The target is a bacterial phosphomevalonate dehydratase small subunit-like domain-containing protein, possibly just one domain of it: MRGPDRTGTFHLAGSAQGPALVLSQALSFWGGIDVETGDIIDHSHPNLGGNIAGKILVMPSGRGSSSSSSVLAEAIRRGTAPAGIILERPDPILAVGAIVAEFLYEISMPLVVCEISGIVSGDRIAIDLGEDAQAMVSKI

The starting binder was a nanobody (VHH) of 116 residues: QLQLVESGGGLVQAGGSMRLSCAASGTISDYVMGWHRQAPGKQRELVAKILWDLTVYDDSVKGRFTISRDNTKNTVYLQMNSLKVEDTAVYYCAADGIFDPGKDYWGQGTQVTVSS

The two are predicted to dock like this:
């Protein structure tokens, strides 16, 4: 099936596609990723050793300190951030990071809040701008 | 829907100063506010933008122009110093909502003419 699987709300608008990386546990960008590579480096995280760059990162919520905003913005600048982020619950810290990156660097990494059940790591996921500025999330 | 009204334009001699104002019909704190300009026969170009405490300026105006805002008055300002003839243009106020993608708001513009 190639139509939209679900719709959501943009907390930062944009389009992206890529393989899903679904985390069962929230990842803190501050201390949890290497901003130069996109590697997950949190030794307590089940996905230790994975890489977020270019993925559609899917997780229930964000985690960590307000410093995660600046880490996400720097990862976006360097090209090591996810292609997009899908959250089940809103996270103002990640939203600030994405907004700052768009404002300063003119790079839009979409951040979407929607239902995440049914998305599996390795699925190819597209995020697109729909009518009335809805986020459209589909398996492609 | 956000409405934007520019004021403060006019004729000024080179080397002079001028302040533009942009009054918004509602709260601007969740918008990227900006000034753009369009000289005759040219494409509209960004002059300056502001979000919260962050500002970005075009290189041609850096050090001469200052963007600021007053959220209690829902107003954005552009202070223009050391004006040059090449600053002559229609200046437009713009708003881009950070939570309302795909919707830009624009004022009608105010003419700034810099004479030598």
């Amino acid at each position: 099936m190639r139509g939209p699987d679900r719709t959501g709300t943009f907390h930062l608008a944009g389009s992206a596609q890529g393989p899903a990386l679904v985390l069962s546990q929230a990842l803190s960008f501050w201390g949890g990723i290497d901003v130069e590579t996109g590697d997950i480096i949190d030794h307590s995280h089940p996905n230790l050793g994975g890489n977020i760059a270019g993925k559609i990162l899917v997780m229930p919520s964000g985690r960590g300190s307000s410093s995660s905003s600046s880490v996400l913005a720097e990862a976006i600048r360097r090209g090591t951030a996810p292609a997009g982020i899908i959250l089940e619950r809103p996270d103002p810290i990640l939203a600030v990071g994405a907004i700052v990156a768009e404002f300063l660097y003119e790079i839009s990494m979409p951040l979407v809040v929607c239902e995440i059940s049914g998305i599996v790591s390795g699925d190819r996921i597209a995020i697109d701008l729909g009518e009335d500025a809805q986020a459209m999330v589909s398996k492609i | 829907q956000l409405q934007l009204v520019e004021s403060g334009g006019g004729l000024v001699q080179a080397g002079g100063s001028m302040r533009l104002s942009c009054a918004a019909s509602g709260t601007i704190s969740d918008y990227v506010m900006g000034w753009h300009r369009q000289a005759p026969g040219k494409q509209r170009e960004l002059v300056a933008k502001i979000l919260w405490d962050l500002t970005v300026y075009d290189d041609s105006v850096k050090g001469r122009f200052t963007i600021s805002r007053d959220n209690t008055k829902n107003t954005v300002y552009l202070q223009m110093n050391s004006l040059k003839v090449e600053d002559t243009a229609v200046y437009y106020c713009a708003a881009d909502g950070i939570f309302d993608p795909g919707k830009d708001y624009w004022g009608q513009g105010t003419q700034v003419t810099v004479s030598s």

The site centred on a helical stretch of the target carrying Val96, Ile99, Val100, Glu102, Phe103 and Leu104, followed by Glu106 in a loop. Beside it lay the strand residues His11, Leu12, Leu129 and Ala133 and the loop residue Ala13. The nanobody met this surface through its three binding loops, CDR1, CDR2 and CDR3. Numbering runs sequentially along each chain and follows no antibody scheme. All structures and binding changes described here were computed, not measured.

The first mutant changed binder Trp52 to Leu in CDR2, where the tryptophan lay against target Val96 and Ile99. Predicted binding was weaker than for the starting design. The mutant could not be placed reliably on the target, so its contacts were unknown, but leucine probably covered too little of the hydrophobic patch under the broad indole ring.

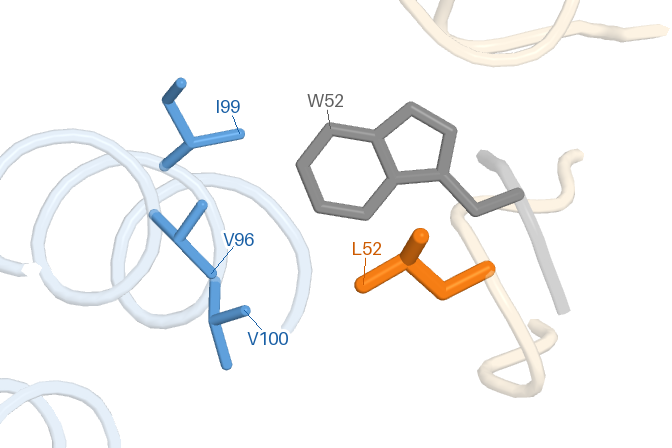
Binder Trp52 to Leu near target Val96, Ile99 and Val100, with the old side chain gray, the new one orange and target residues blue. Throughout, dashed lines are the polar contacts of just the one model drawn; the text follows the consensus of the predictions, so the two can differ.

Next came binder Lys49 to Phe. This CDR2 lysine rested against target Phe103, hydrogen-bonded to its backbone and formed a salt bridge with target Glu106. The mutant ranked far lower than the start, and no dependable complex emerged. A phenyl ring offers neither a charge nor a hydrogen-bond donor, which likely accounted for the loss.

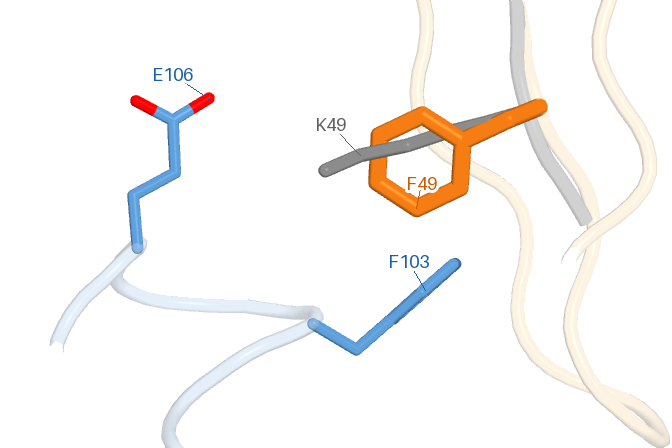
Binder Lys49 to Phe, overlaid on the earlier pose, with target Phe103 and Glu106.

A double mutant combined binder Leu51 to Phe in CDR2 with Pro101 to Glu in CDR3. The leucine had touched target Phe103, and the proline target Ala13 and Ala133. The modelled interface deteriorated sharply, leaving the binder's position uncertain. The ring may have crowded Phe103, or the glutamate may have suited the nonpolar alanines poorly; the effects could not be separated.

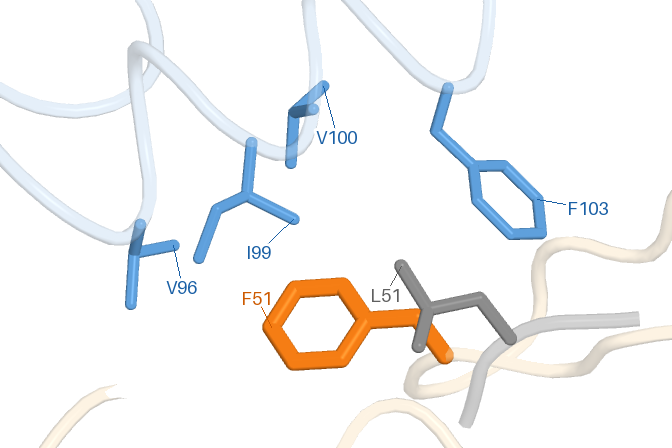
Binder Leu51 to Phe, with target Val96, Ile99, Val100 and Phe103.

Binder Leu51 to Tyr altered the same contact with target Phe103, this time alone. Predicted binding was far weaker, with no trustworthy placement. An aromatic residue here was thus enough to do the damage, perhaps because the space beside Phe103 accommodated a branched leucine but not a long, rigid ring.

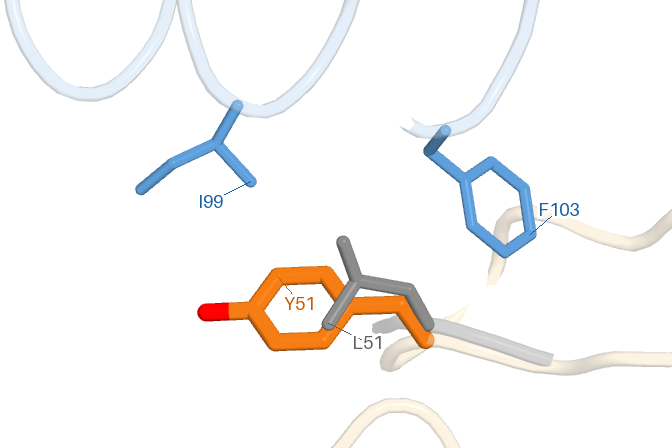
Binder Leu51 to Tyr, overlaid on the earlier pose, with target Ile99 and Phe103.

Binder Lys49 to Gly removed the side chain that engaged target Phe103 and Glu106. This mutation was expected to hurt badly, and the binding geometry was unresolved. Since both a large ring and a missing side chain fared poorly, the position seemed to need lysine's particular combination of reach and positive charge.

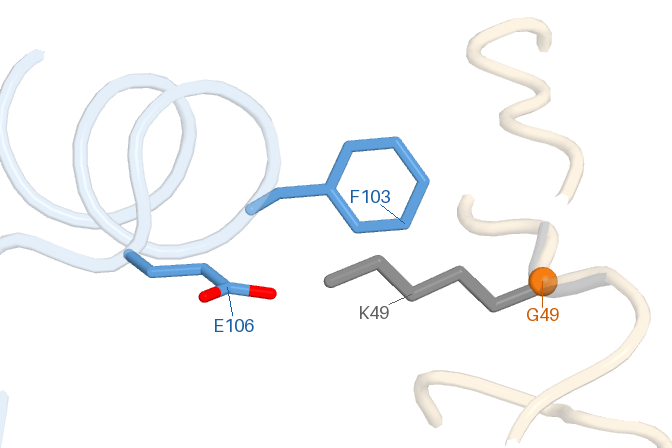
Binder Lys49 to Gly, overlaid on the earlier pose, with target Phe103 and Glu106.

Another mutant paired binder Val32 to Ile in CDR1 with Val56 to Lys in CDR2. Both valines had bordered target Phe103. It ranked about level with the start, which remained the best design so far. Both new residues still touched Phe103, and Lys56 added a hydrogen bond to the backbone of target Leu104. Such a bond may gain little when it merely replaces bonds to water.

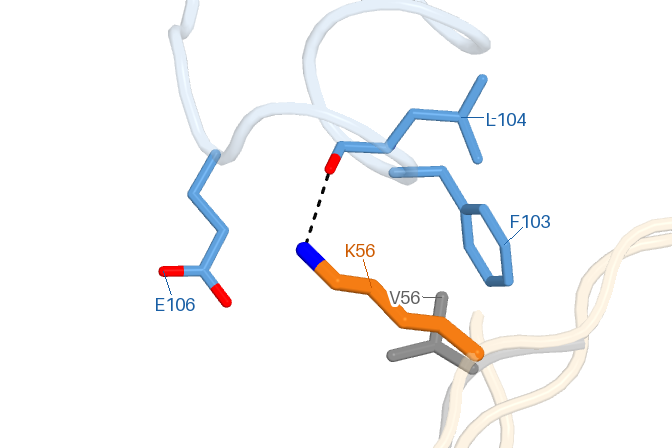
Binder Val56 to Lys, with target Phe103, Leu104 and Glu106.

Binder Leu51 to Trp and Trp52 to Phe were then made together. The leucine had met target Phe103, and the tryptophan target Val96 and Ile99. The pair ranked far lower and gave no reliable arrangement of the chains. This fitted the earlier losses from enlarging position 51 and shrinking position 52, although either mutation could have dominated.

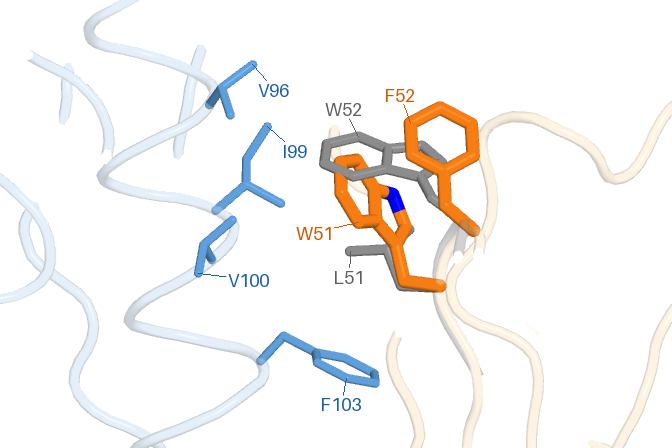
Binder Leu51 to Trp and Trp52 to Phe, overlaid on the earlier pose, with target Val96, Ile99, Val100 and Phe103.

In CDR3, binder Gly102 to Ile added a side chain where there had been no consistent target contact. Predicted binding was stronger, and this became the best design so far. Ile102 settled against target Leu129 and Ala133. It probably helped by burying hydrophobic surface on the strand residues, and replacing a flexible glycine may also have steadied the loop.

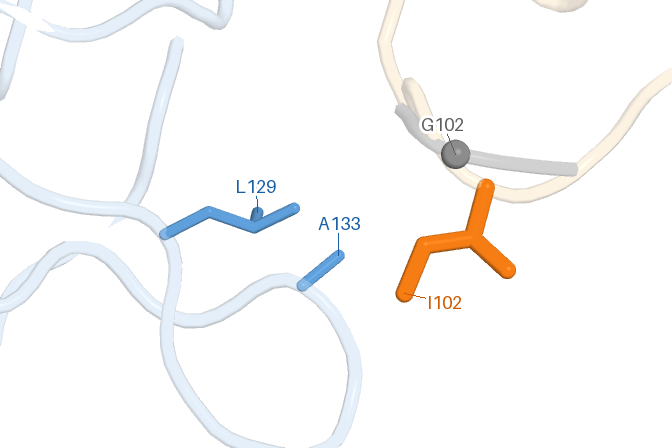
Binder Gly102 to Ile, with target Leu129 and Ala133.

With Ile102 carried forward, the next mutant joined binder Leu54 to Val with Pro101 to Lys. The CDR2 leucine had touched target Val100 and Phe103, while the proline now lay against target Ala13 and Leu129. The modelled interface deteriorated. Val54 reached only Phe103; Lys101 kept Ala13, lost Leu129 and formed a salt bridge with target Glu102. The new charge pair apparently did not make up for the lost packing or proline's rigidity.

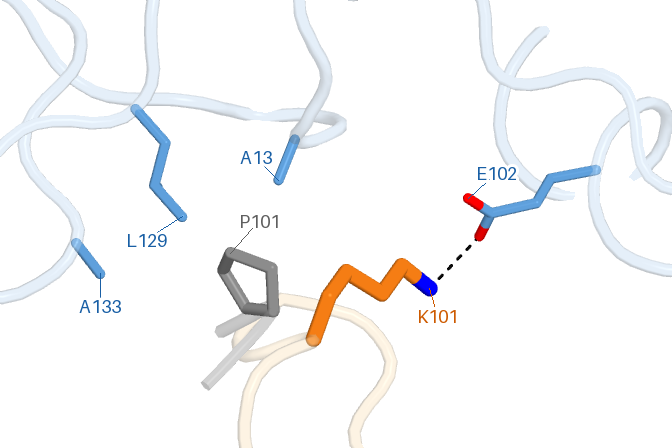
Binder Pro101 to Lys, with target Ala13, Glu102, Leu129 and Ala133.

Binder Asp96 to Tyr replaced a CDR3 residue that had no lasting contact with the target. Predicted binding was essentially unchanged, and the mutation was not kept. The tyrosine found no regular partner either, which suggested that this version of the loop held it away from the interface.

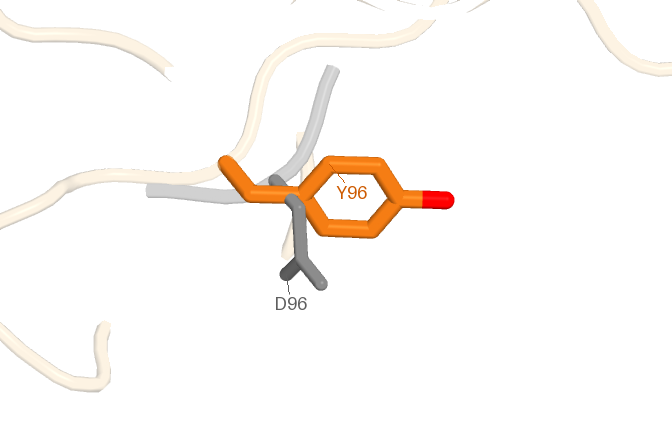
Binder Asp96 to Tyr, with no target residue near enough to draw.

Binder Leu54 to Val returned, now with Pro101 to Ile. As before, the leucine had covered target Val100 and Phe103, and the proline target Ala13 and Leu129. The mutant ranked far below the best design so far and could not be positioned with confidence. Because the earlier pair shared Val54, isoleucine appeared less tolerable than lysine at position 101, possibly because its branching disturbed the loop.

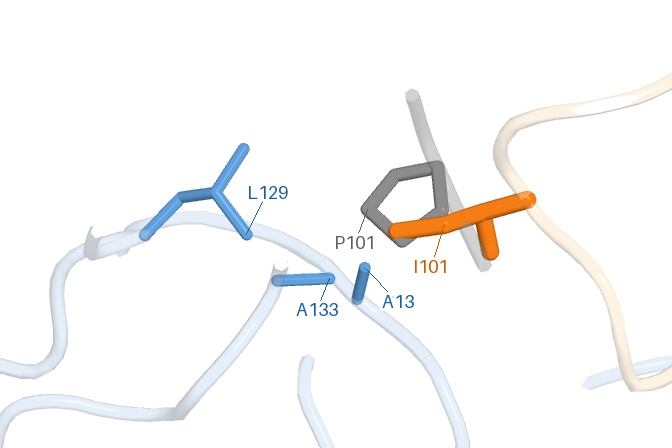
Binder Pro101 to Ile, with target Ala13, Leu129 and Ala133.

Binder Leu51 to Phe was next combined with Val56 to Lys, changing residues that both leaned on target Phe103. Predicted binding was much weaker, with no convincing model of the complex. Lys56 had been tolerated in another combination, whereas every mutant with a ring at position 51 had dropped steeply, so Phe51 was the likelier cause.

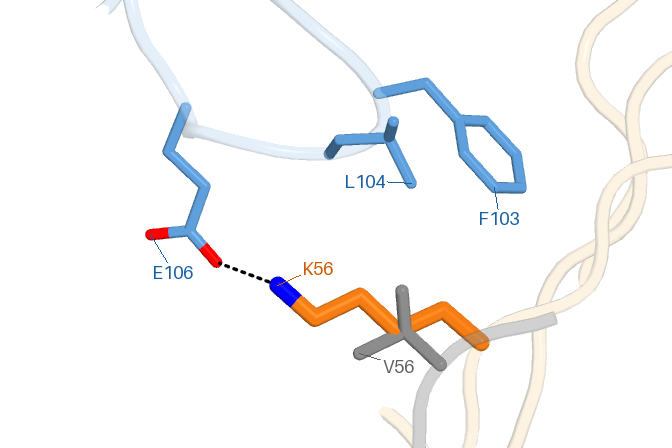
Binder Val56 to Lys, with target Phe103, Leu104 and Glu106.

Binder Asp104 to Lys reversed the charge of a CDR3 residue with no persistent target contact. The mutant ranked higher and became the best design so far. Lys104 made no steady contact either, so contacts did not explain the gain. One possibility was a better long-range electrostatic match to a site bearing target Glu102 and Glu106.

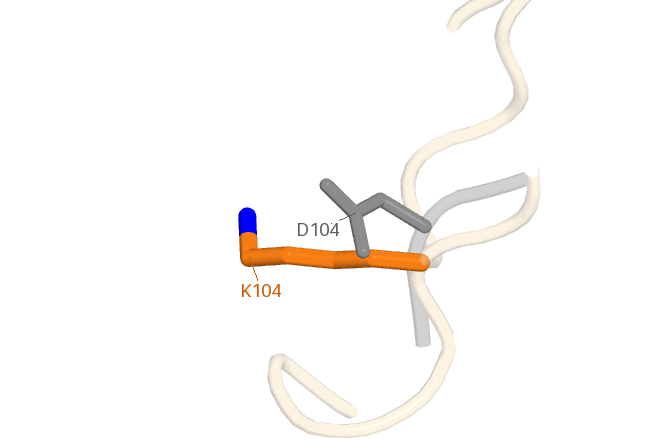
Binder Asp104 to Lys, with no target residue near enough to draw.

On that background, binder Asp96 to Tyr was paired with Phe99 to Tyr, also in CDR3. The aspartate had lacked a regular partner, and the phenylalanine had touched target Ile99. The modelled interface improved, and both mutations were kept. Tyr96 lay against target Glu102 and hydrogen-bonded to it. Tyr99 touched target His11 as well as Ile99, and its backbone hydrogen-bonded to that of target Ala13. Nearby, binder Asp100 gained contact with Ala13, while binder Pro101 left it and met target Leu12 and Glu102. The loop appeared to have reseated. Tyr96 alone had been neutral, so the tyrosines may have cooperated, but Tyr99 was never tested alone and Lys104 had arrived in between.

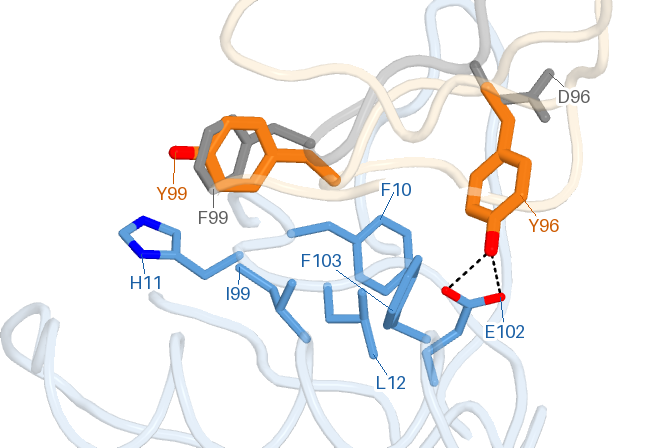
Binder Asp96 to Tyr and Phe99 to Tyr, with target residues including His11, Leu12, Ile99 and Glu102.

Back in CDR2, binder Leu54 to Trp came with Val56 to Leu. Both old residues had contacted target Phe103, and Leu54 also target Val100. These mutations were expected to hurt greatly. The new side chains kept the same partners, but in CDR3, Tyr99 lost its backbone bond to target Ala13, Asp100 lost Ala13 too, and Pro101 lost target Glu102. Extra bulk against the helix may have tilted the binder and loosened the other side of the interface.

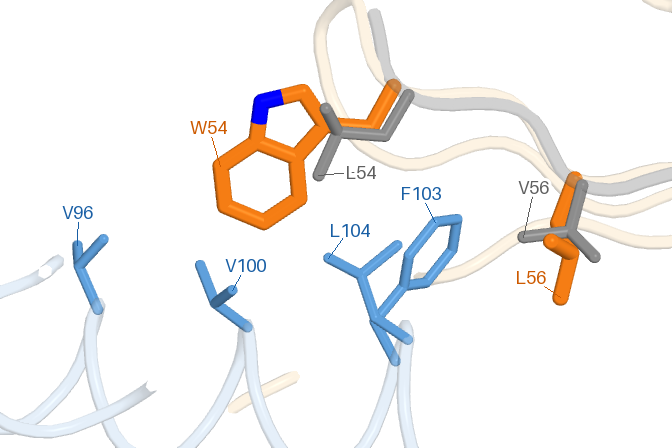
Binder Leu54 to Trp and Val56 to Leu, with target Val96, Val100, Phe103 and Leu104.

Another pairing was binder Leu54 to Ile with Asp100 to Asn. The leucine had rested on target Val100 and Phe103, and the aspartate on target Ala13. Predicted binding was stronger, and both mutations entered the best design so far. Ile54 touched only Phe103 and Asn100 stayed on Ala13, so no added contact accounted for the result. Removing a negative charge beside a nonpolar residue may have helped, though neither mutation was isolated.

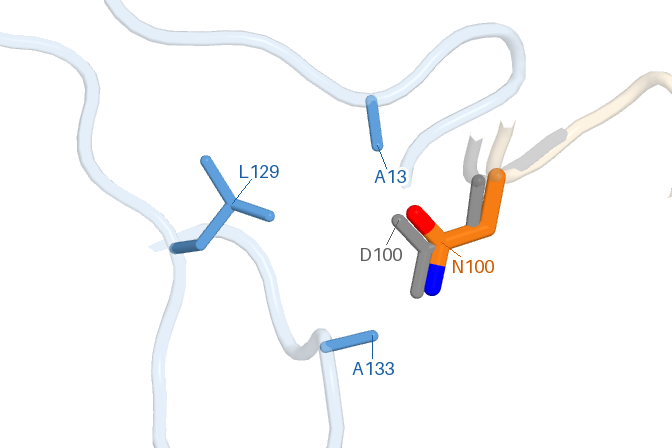
Binder Asp100 to Asn, with target Ala13, Leu129 and Ala133.

Binder Lys49 to Tyr replaced the lysine that engaged target Phe103, its backbone and Glu106. The mutant ranked far lower, had no dependable placement and was discarded. Tyrosine can donate a hydrogen bond, but like phenylalanine and glycine it cannot form the salt bridge, a plausible common reason for their losses.

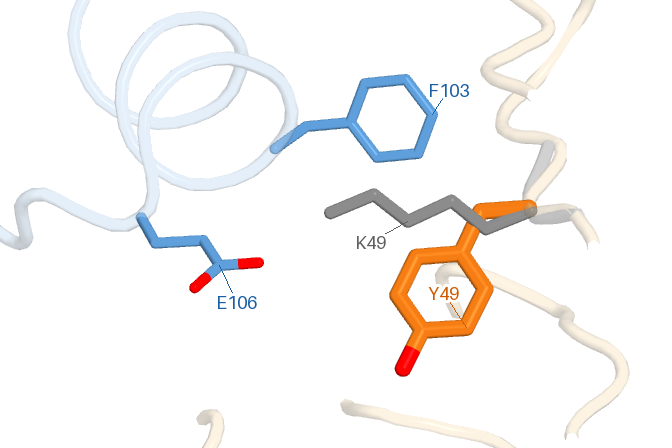
Binder Lys49 to Tyr, overlaid on the earlier pose, with target Phe103 and Glu106.

The best design overall carried Leu54 to Ile, Asp96 to Tyr, Phe99 to Tyr, Asp100 to Asn, Gly102 to Ile and Asp104 to Lys. It ranked far higher than the start, and its interface was predicted with confidence.

Its sequence was: QLQLVESGGGLVQAGGSMRLSCAASGTISDYVMGWHRQAPGKQRELVAKILWDITVYDDSVKGRFTISRDNTKNTVYLQMNSLKVEDTAVYYCAAYGIYNPIKKYWGQGTQVTVSS

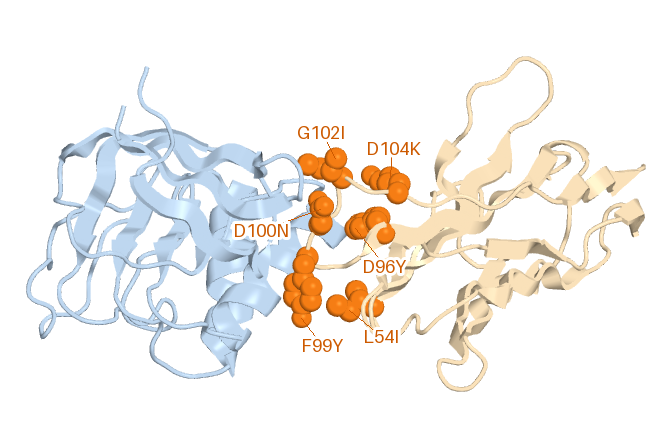
The final complex, with the target pale blue, the binder pale orange and side chains that differ from the start as orange spheres.

Against this target, the predictions favored a binder that surrounded target Phe103 with modest aliphatic side chains at positions 32, 51, 54 and 56, although Ile32 with Lys56 was tolerated. They favored keeping binder Lys49, which linked the Phe103 backbone and target Glu106, and the broad ring of binder Trp52 over target Val96 and Ile99. Binder Ile98 also touched Ile99 but was never varied.

Most room for predicted improvement lay in CDR3. The preferred loop had a hydrophobic Ile102 against target Leu129, Tyr96 bonded to target Glu102, and Tyr99 alongside target His11, Ala13 and Ile99. It also carried less negative charge, with Lys104 and, less certainly, Asn100. The predictions argued against replacing binder Lys49, putting an aromatic ring at 51, shrinking Trp52, or enlarging 54 and 56 together. They also favored leaving binder Pro101 in place, though it was only ever changed alongside another residue.